The starting design is an antibody Fv, a VH domain paired with a VL domain, set against a RICIN domain-containing protein from Streptomyces.

Target sequence: MESPNGAWKITTRSQSYPGRCLASWYADSNTGIGHVYVEPCDSPANWYQQWYENWKGDGMQLVNRQTGLCLDANKEGDVYTHVCNGGDNQIWK

Starting design: VH: QVQLVQSGAEVKKPGASVKVSCKASGYTFTGYPMHWVRQAPGQRLEWMGDIVPSSGNTGYNQKFKGRVTITRDTSASTAYMELSSLRSEDTAVYYCARGEEDGFDSWGQGTLVTVSS VL: DIVMTQSPLSLPVTPGEPASISCRSRQSLVTSNGHTLLAWYLQKPGQSPQLLIYKVSNRASGVPDRFSGSGSGTDFTLKISRVEAEDVGVYYCFQYLTEPATFGGGTKLEIK

Here is the predicted structure of the unmutated complex.
Amino acid sequence: MESPNGAWKITTRSQSYPGRCLASWYADSNTGIGHVYVEPCDSPANWYQQWYENWKGDGMQLVNRQTGLCLDANKEGDVYTHVCNGGDNQIWK
Amino acid sequence: QVQLVQSGAEVKKPGASVKVSCKASGYTFTGYPMHWVRQAPGQRLEWMGDIVPSSGNTGYNQKFKGRVTITRDTSASTAYMELSSLRSEDTAVYYCARGEEDGFDSWGQGTLVTVSS
Amino acid sequence: DIVMTQSPLSLPVTPGEPASISCRSRQSLVTSNGHTLLAWYLQKPGQSPQLLIYKVSNRASGVPDRFSGSGSGTDFTLKISRVEAEDVGVYYCFQYLTEPATFGGGTKLEIK
């Protein structure tokens, strides 16, 4: 779903209720890692629940509106946000 | 040591455009959103929009209805705000501000833009 | 747009006395997970604004503990326990729950 500024909510599907939204809150100042949560969607979505989709070939970079950090993952499968670097772990397919 | 240094004051005629620069130093430019806020004489602060410097994504206050364009040059650690089709009511001080956590923790010194015939 | 209304517009205070500034939003500023996205800024004469308080009650780095914020939902208060001469300026509340982010009309604190 698109906001007026081109940002999107990343939601779970719901048949009877507003879905859950992917959100990211502050980066830890020591690690630069932003925590990622699935939480109830606000209506309208708050900025923590808004993501830009930037296509990079057949994958996409997801940038949190509030923090400016990219959705990232490590080899262990942990998902978080981190400074956008264009690396493969920040390109989602 | 975070510093945001803006370009100098401008005098413009109605209908012209203005582009204000904001050069960042003392931190990683691409790690924080940059916001633009203006203040007309005797008026409240007014949020204009923001940019994510790493990706170039922008968000705008619809009040400006496509007259504002925010850009950046990451190699120069500089953000820009361009306001077109200037009117006398656009006379204001324009600020850049770094977004950090839940606040604008560092602000530029302000750029006075005067629009007069 | 979320309208933010401050009172009073002007607040003359004797040094050493307390001050209280009110901000009211037309809509709740509470996220669905319980965060309240309300901040306070001070703009001293001739200066850029500076962050005082974020998320209602958290002091920004370097802000003296005589500044405190409180409130809930739509009603918020900034308090200064003992006003000092350096506290003069215009105080703004600010919401960033929804786009566009909006400021209150300001409260000018001045010394009697």
């Amino acid at each position: 779903m698109e906001s007026p500024n081109g940002a999107w909510k990343i939601t779970t599907r719901s048949q009877s209720y507003p879905g859950r939204c992917l959100a990211s809150w502050y980066a830890d100042s020591n690690t630069g890692i932003g925590h990622v949560y699935v939480e109830p969607c606000d209506s309208p979505a708050n900025w923590y629940q808004q993501w830009y989709e930037n296509w990079k070939g057949d994958g996409m970079q997801l940038v949190n509106r509030q923090t400016g950090l990219c959705l990232d993952a490590n080899k262990e499968g942990d998902v978080y946000t981190h400074v956008c670097n264009g690396g493969d772990n920040q390109i989602w397919k | 040591q975070v510093q945001l240094v803006q370009s100098g004051a401008e005098v413009k005629k109605p209908g012209a455009s203005v582009k204000v620069s904001c050069k960042a130093s003392g931190y990683t430019f691409t790690g924080y959103p940059m916001h633009w806020v203006r203040q007309a004489p005797g008026q409240r602060l007014e949020w204009m929009g923001d940019i994510v410097p790493s990706s170039g994504n922008t968000g705008y206050n619809q009040k400006f209805k496509g007259r504002v364009t925010i850009t950046r040059d990451t190699s120069a650690s500089t953000a820009y705000m361009e306001l077109s089709s200037l009117r006398s009511e656009d006379t204001a001080v324009y600020y850049c501000a770094r977004g950090e956590e839940d606040g604008f923790d560092s602000w530029g010194q302000g750029t006075l833009v005067t629009v007069s015939s | 747009d979320i309208v933010m209304t401050q009172s009073p517009l002007s607040l003359p205070v004797t040094p050493g006395e307390p001050a209280s500034i009110s901000c009211r939003s037309r809509q709740s500023l509470v996220t669905s997970n319980g965060h309240t996205l309300l901040a306070w800024y001070l703009q001293k004469p001739g200066q850029s604004p500076q962050l005082l308080i974020y998320k209602v009650s958290n002091r920004a780095s370097g802000v003296p503990d005589r500044f405190s914020g409180s409130g809930s939902g739509t009603d918020f208060t900034l308090k200064i326990s003992r006003v000092e001469a350096e506290d003069v300026g215009v105080y703004y509340c600010f919401q960033y729950l929804t786009e566009p982010a909006t400021f209150g009309g300001g409260t000018k604190l001045e010394i009697k």

All structures and binding changes here come from computational predictions, not measurements. Numbering runs sequentially along each chain rather than by an antibody scheme. Binder residues are marked VH or VL.

Target W47 rests against VH H35, VH W47 and VL E99, while target R65 forms salt bridges with VH D50 and VL E99. CDR-H2 lies along target Y52, N54 and V63, CDR-H3 reaches target Y26 and Y48, and CDR-L1 meets the target stretch from E39 to D42. Each design is made from, and compared with, the parent sequence, meaning the best so far.

## Design 1: VH T58→M

VH T58, in CDR-H2, hydrogen-bonds to target Y52 through its backbone. Is predicted binding stronger or weaker with methionine?

Result: Neither; about equal, so the parent sequence stays. Methionine keeps the same bond, probably because a backbone contact depends little on the side chain.

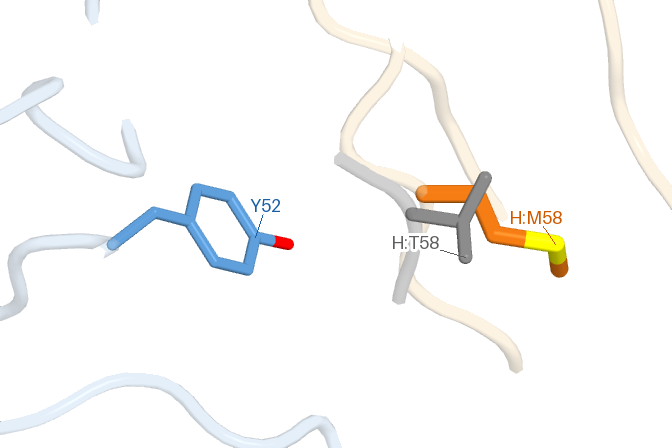
VH T58→M beside target Y52, with the old side chain gray, the new one orange and target residues blue. Each close-up shows one of several predicted models, with close polar atoms joined by dashes; the text counts only contacts that most of the models share.

## Design 2: VL E99→D

VL E99, in CDR-L3, hydrogen-bonds to target N5, leans on target W47 and pairs with target R65. What would you expect from aspartate?

Result: Expect stronger binding, probably. This becomes the parent sequence. Aspartate keeps the salt bridge and packing, and hydrogen-bonds to target W47 instead of N5. VH E101 also gains contacts with target Y26 and Y48. The shorter acid may hold the same charge in a snugger fit.

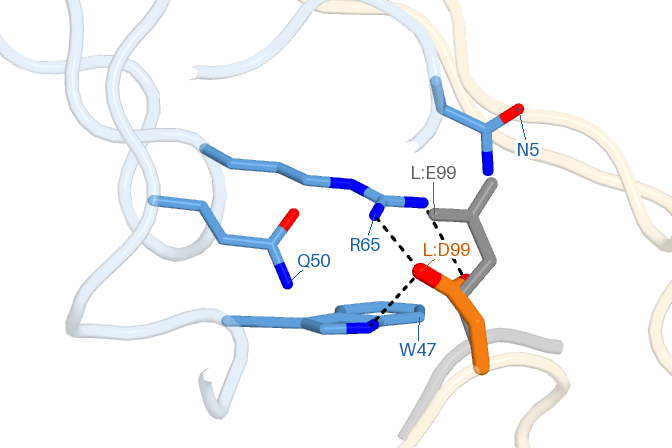
VL E99→D with target N5, W47, Q50 and R65.

## Design 3: VL T31→K

VL T31, in CDR-L1, only grazes target W25, D42 and N46. Would lysine strengthen the modelled grip?

Result: No, it weakens the predicted grip and is dropped. Lysine forms a salt bridge with target E39, hydrogen-bonds to target Y37 and contacts target Y48. However, VH E101 loses hydrogen bonds around target A27 and Y48, so the long side chain may crowd CDR-H3.

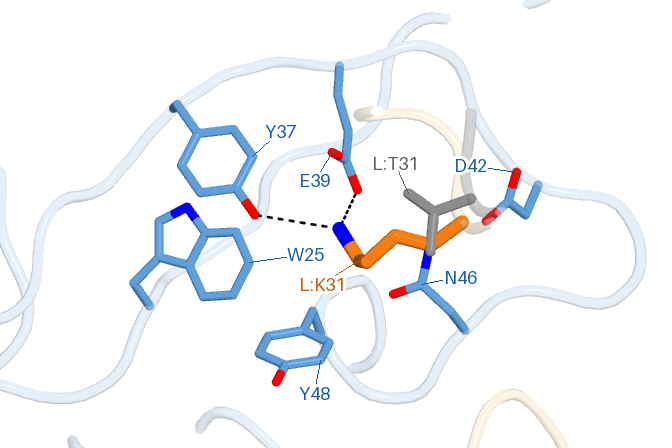
VL T31→K with target W25, Y37, E39, D42, N46 and Y48.

## Design 4: VH Y32→V and VH N57→T

VH Y32, in CDR-H1, lightly brushes target S29 and T67. VH N57, in CDR-H2, lies against target Y52 and hydrogen-bonds to target N54. Should this pair go into affinity maturation?

Result: No; it seems to undermine predicted binding severely. The complex has no reliable placement, so new contacts cannot be read. Threonine may be too short to replace the asparagine, but either mutation could be responsible.

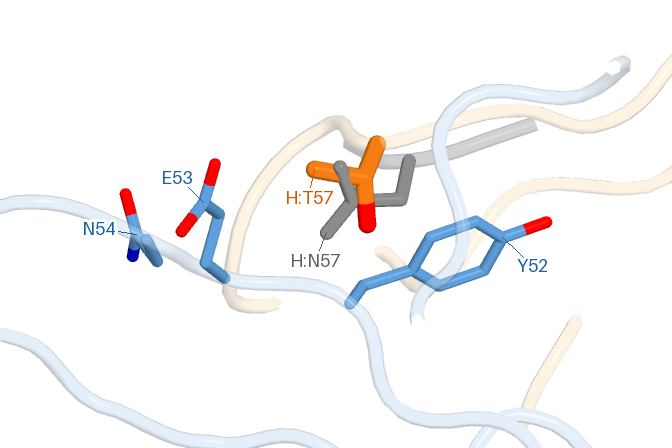
VH N57→T with target Y52, E53 and N54.

## Design 5: VH S55→T

VH S55, in CDR-H2, makes only faint contact with target N54 and V63. Is predicted binding stronger or weaker with threonine?

Result: Weaker, so serine stays. Threonine reaches target V63 and C84, but VH P33 loses contact with target G68 and VH V52 with target Y52. A bulkier residue that still carries a hydroxyl may sit awkwardly against this partly nonpolar patch.

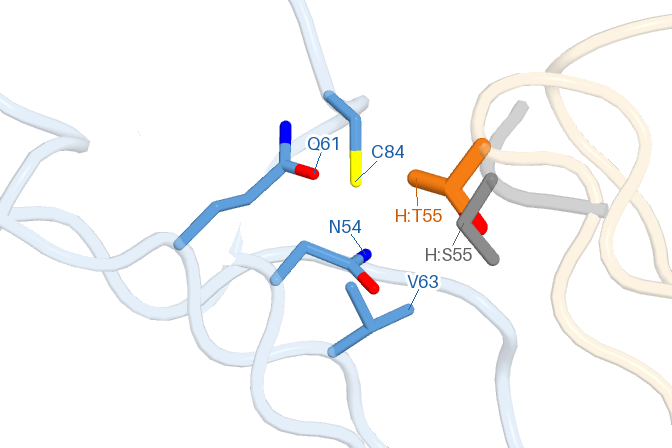
VH S55→T with target N54, Q61, V63 and C84.

## Design 6: VL D99→Q

VL D99 hydrogen-bonds to target W47, rests against it and forms a salt bridge with target R65. What would you expect from glutamine?

Result: Expect much weaker binding, so aspartate stays. Glutamine still touches both residues, but the bond to the tryptophan disappears and the salt bridge becomes a neutral hydrogen bond. Since the similarly sized glutamate is workable here, losing the charge is the likely problem.

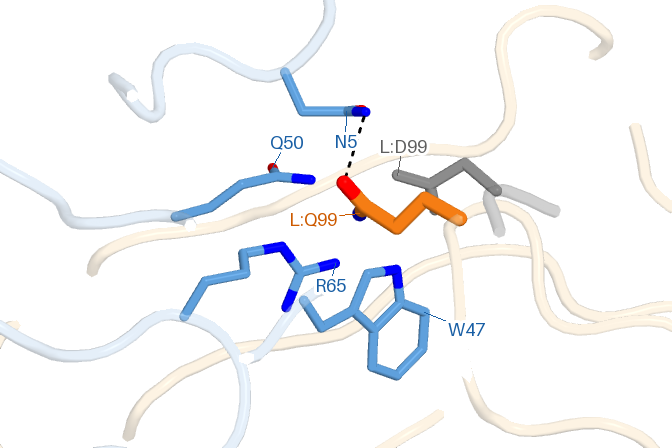
VL D99→Q with target N5, W47, Q50 and R65.

## Design 7: VL N33→L

VL N33, in CDR-L1, sits against target E39 and hydrogen-bonds to it. Would leucine strengthen the modelled grip?

Result: No, the predicted grip weakens and asparagine stays. Leucine contacts target Y37 and E39 but cannot donate a side-chain hydrogen bond, and VH E101 loses contacts with target Y26 and Y48. The target's carboxylate probably prefers a polar partner.

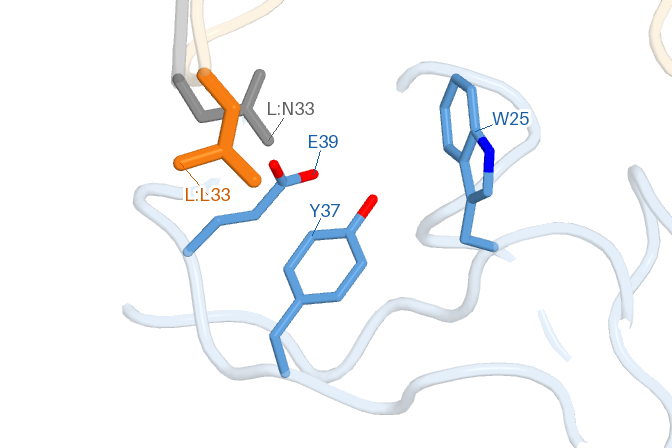
VL N33→L with target W25, Y37 and E39.

## Design 8: VH S55→L and VL D99→N

VH S55 skims target N54 and V63, while VL D99 engages target W47 and R65. Should these mutations go into affinity maturation?

Result: No; predicted binding falls sharply, and no dependable binding arrangement emerges. Asparagine keeps aspartate's shape but lacks its charge, which fits the lesson of design 6. Leucine could also be too large, and this design cannot separate the effects.

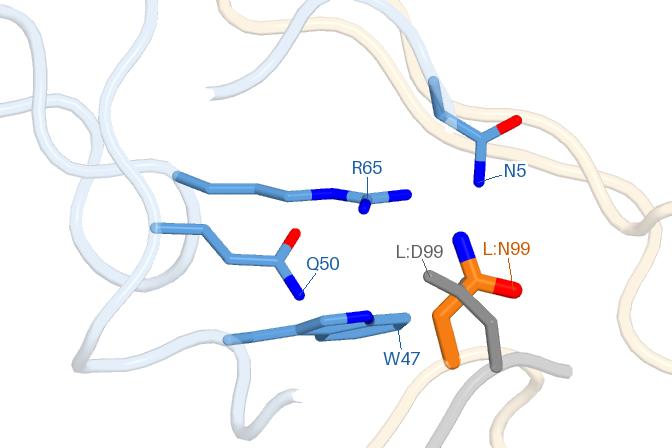
VL D99→N with target N5, W47, Q50 and R65.

## Design 9: VL L97→V

VL L97, in CDR-L3, has glancing contacts with target D42, N46 and W47. Is predicted binding stronger or weaker with valine?

Result: Weaker, and leucine is kept. Valine still grazes target N46 and W47, while more distant contacts shift, including the loss of VH V52 against target Y52. The local contacts explain little; leucine may help support the surrounding loops.

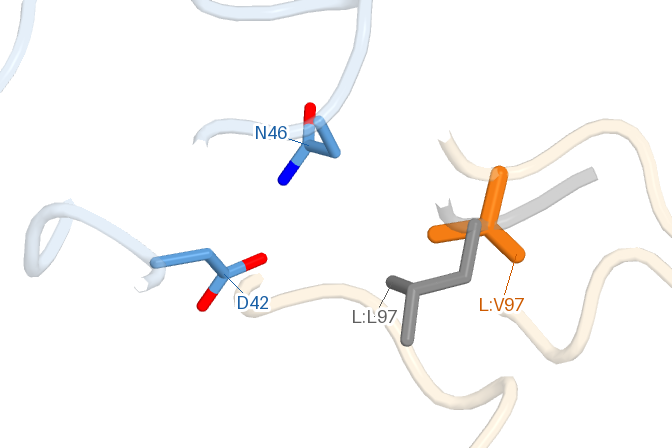
VL L97→V with target D42 and N46.

## Design 10: VL S32→E and VL T98→Q

VL S32, in CDR-L1, hydrogen-bonds to target Q49 and the backbone of target P40, and its own backbone bonds to target D42. VL T98, in CDR-L3, just reaches target P44 and W47. What would you expect from changing both?

Result: Expect stronger binding, probably. Both mutations enter the parent sequence. Glutamate lies along target P40, C41 and D42, keeping the backbone bond, and glutamine settles against target P44. The added packing may outweigh the like charge of target D42 nearby and the lost salt bridge between VH D50 and target R65. Neither mutation can be credited alone.

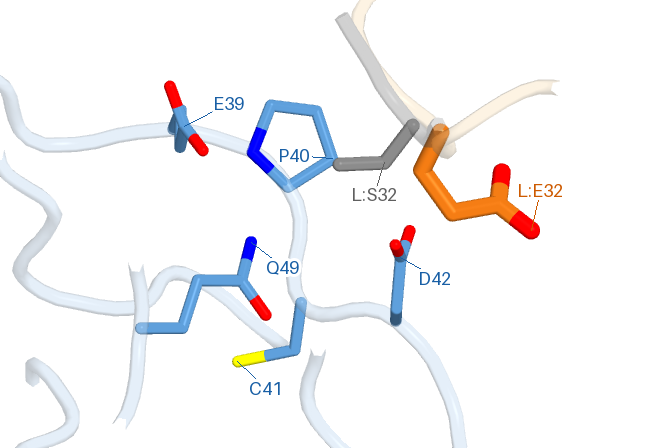
VL S32→E with target E39, P40, C41, D42 and Q49.

## Design 11: VH P33→E and VH N57→G

VH P33, in CDR-H1, rests on target T67 and G68. VH N57 contacts target Y52 and hydrogen-bonds to target N54. Would this pair strengthen the modelled grip?

Result: No, the predicted grip is far weaker, and the pair is discarded. The Fv's position on the target becomes uncertain. Glutamate puts a charge where a compact ring fitted, and glycine removes a contacting side chain; either could do the damage.

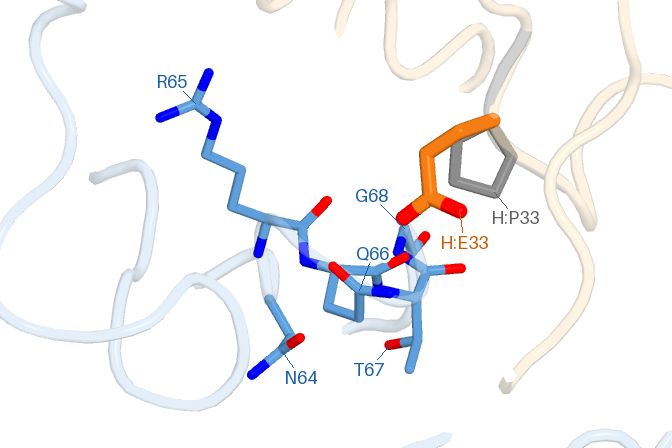
VH P33→E laid onto the earlier design's pose, with target N64, R65, Q66, T67 and G68.

## Design 12: VH G99→L

VH G99, in CDR-H3, has no consistent contact with the target. Should leucine here go into affinity maturation?

Result: No; it seems to undermine predicted binding. Leucine reaches target Q66 and the VH D50 salt bridge returns, though VL H35 loses contact with target Y26. These changes do not clearly explain the decline. Glycine may permit a loop shape that leucine hinders.

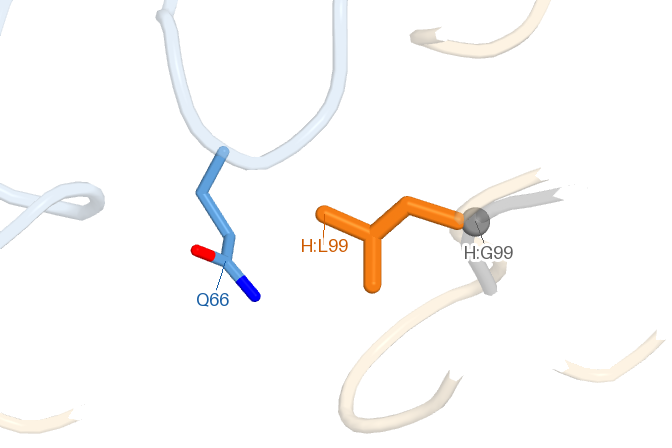
VH G99→L with target Q66.

## Design 13: VH D102→N

VH D102, in CDR-H3, hydrogen-bonds to target Y48. Is predicted binding stronger or weaker with asparagine?

Result: Weaker, so aspartate stays. Asparagine only brushes target Y48 and Q66, and CDR-H2 loses hydrogen bonds to target Y52 and N54. Effects this distant suggest that the acid helps position the binder, beyond making its own bond.

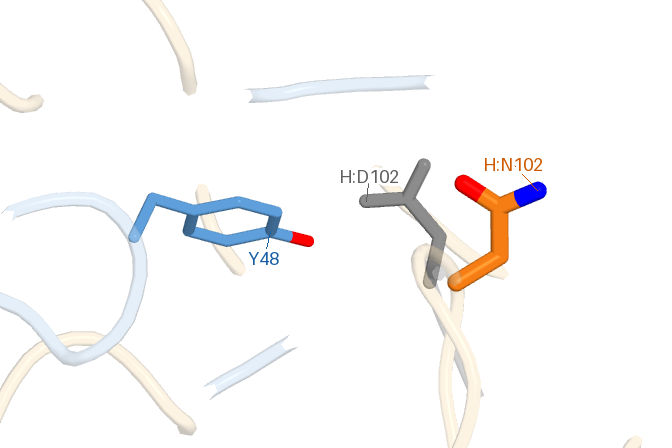
VH D102→N with target Y48.

## Design 14: VL D99→Q

In the current parent sequence, VL D99 hydrogen-bonds to target N5, leans on target W47 and pairs with target R65. What would you expect from glutamine in this background?

Result: Expect much weaker binding again, so the parent sequence stands. Glutamine keeps the tryptophan contact but offers the arginine only a hydrogen bond. The same outcome in both backgrounds supports a need for negative charge here.

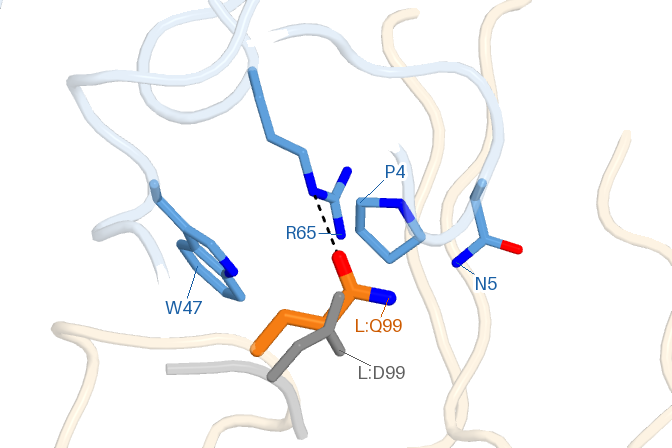
VL D99→Q with target P4, N5, W47 and R65.

## Design 15: VH S55→V

VH S55 now sits loosely near target N54, Q61 and V63. Would valine strengthen the modelled grip?

Result: Yes, it strengthens predicted binding and joins the parent sequence. Valine nestles against target Y52, N54 and V63, and VH D50 regains its salt bridge with target R65, although VH N57 loses its bond to target N54. Valine resembles threonine with a methyl replacing the hydroxyl, so this patch may prefer a small, fully nonpolar side chain. Design 5 had a different parent sequence, which makes that comparison imperfect.

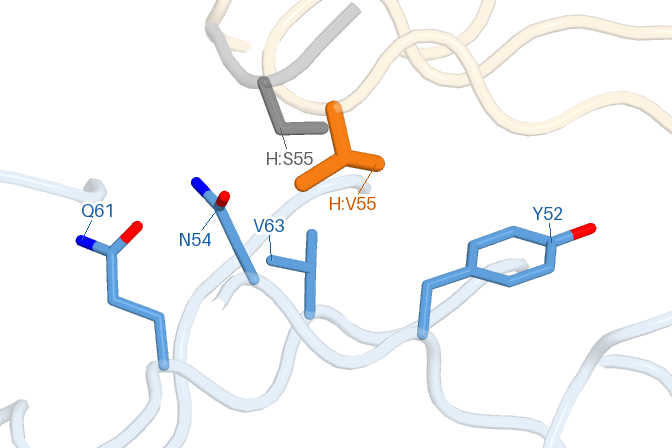
VH S55→V with target Y52, N54, Q61 and V63.

## Design 16: VH D102→G

In this parent sequence, VH D102 makes no lasting target contact. Should glycine here go into affinity maturation?

Result: No; it seems to undermine predicted binding greatly. Glycine merely grazes target Y48, while VH E100 loses its backbone bond to target Q66 and VH E101 loses contacts with target W25 and Y26. Aspartate probably organizes CDR-H3 for its neighbors, a role that asparagine fills incompletely and flexible glycine fills poorly.

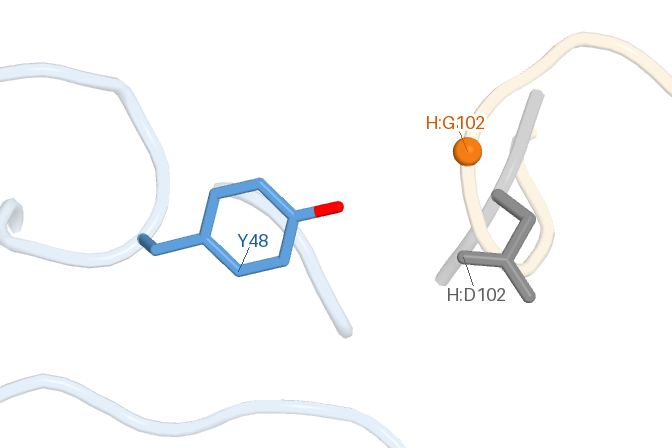
VH D102→G with target Y48.

## What the predictions favor

Design 15 is the best overall, carrying VH S55→V, VL S32→E, VL T98→Q and VL E99→D. Its predicted binding is far better than the starting design's, and its interface is modelled with confidence.

Final design: VH: QVQLVQSGAEVKKPGASVKVSCKASGYTFTGYPMHWVRQAPGQRLEWMGDIVPSVGNTGYNQKFKGRVTITRDTSASTAYMELSSLRSEDTAVYYCARGEEDGFDSWGQGTLVTVSS VL: DIVMTQSPLSLPVTPGEPASISCRSRQSLVTENGHTLLAWYLQKPGQSPQLLIYKVSNRASGVPDRFSGSGSGTDFTLKISRVEAEDVGVYYCFQYLQDPATFGGGTKLEIK

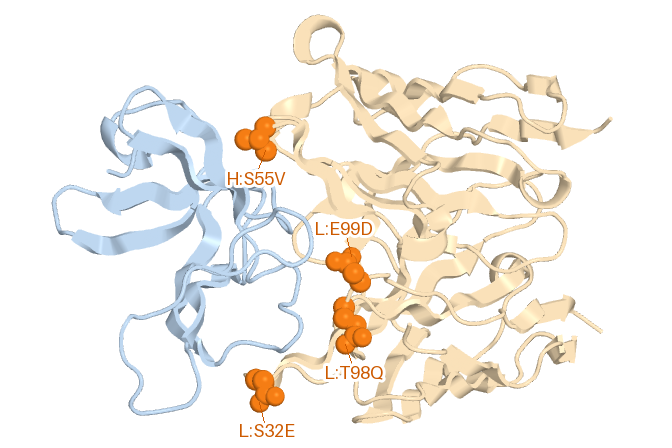
The whole final complex, with the target pale blue, the binder pale orange and side chains that differ from the start as orange spheres.

The predictions favor an acid at VL 99, preferably aspartate, to meet target R65 and W47. VH D50 shares that arginine, while VH H35, VH W47 and VL A101 flank the tryptophan. Against target Y52, N54 and V63, they favor a small nonpolar valine at VH 55. They also favor keeping VH P33 and VH N57, although these are only changed in pairs with other mutations.

In CDR-H3, VH E101 engages target W25, Y26, A27 and Y48, apparently supported by glycine at VH 99 and aspartate at VH 102. Target E39 suits a hydrogen-bond donor at VL 33, and VL E32 with VL Q98 is favored as a pair along the target loop from P40 to P44.

The changes to avoid are neutral amides at VL 99, replacing the acid at VH 102, bulk at VH 99, lysine at VL 31, leucine at VL 33, valine at VL 97 and threonine at VH 55. A new contact does not guarantee better predicted binding, and a residue that hardly meets the target may still hold its neighbors in place.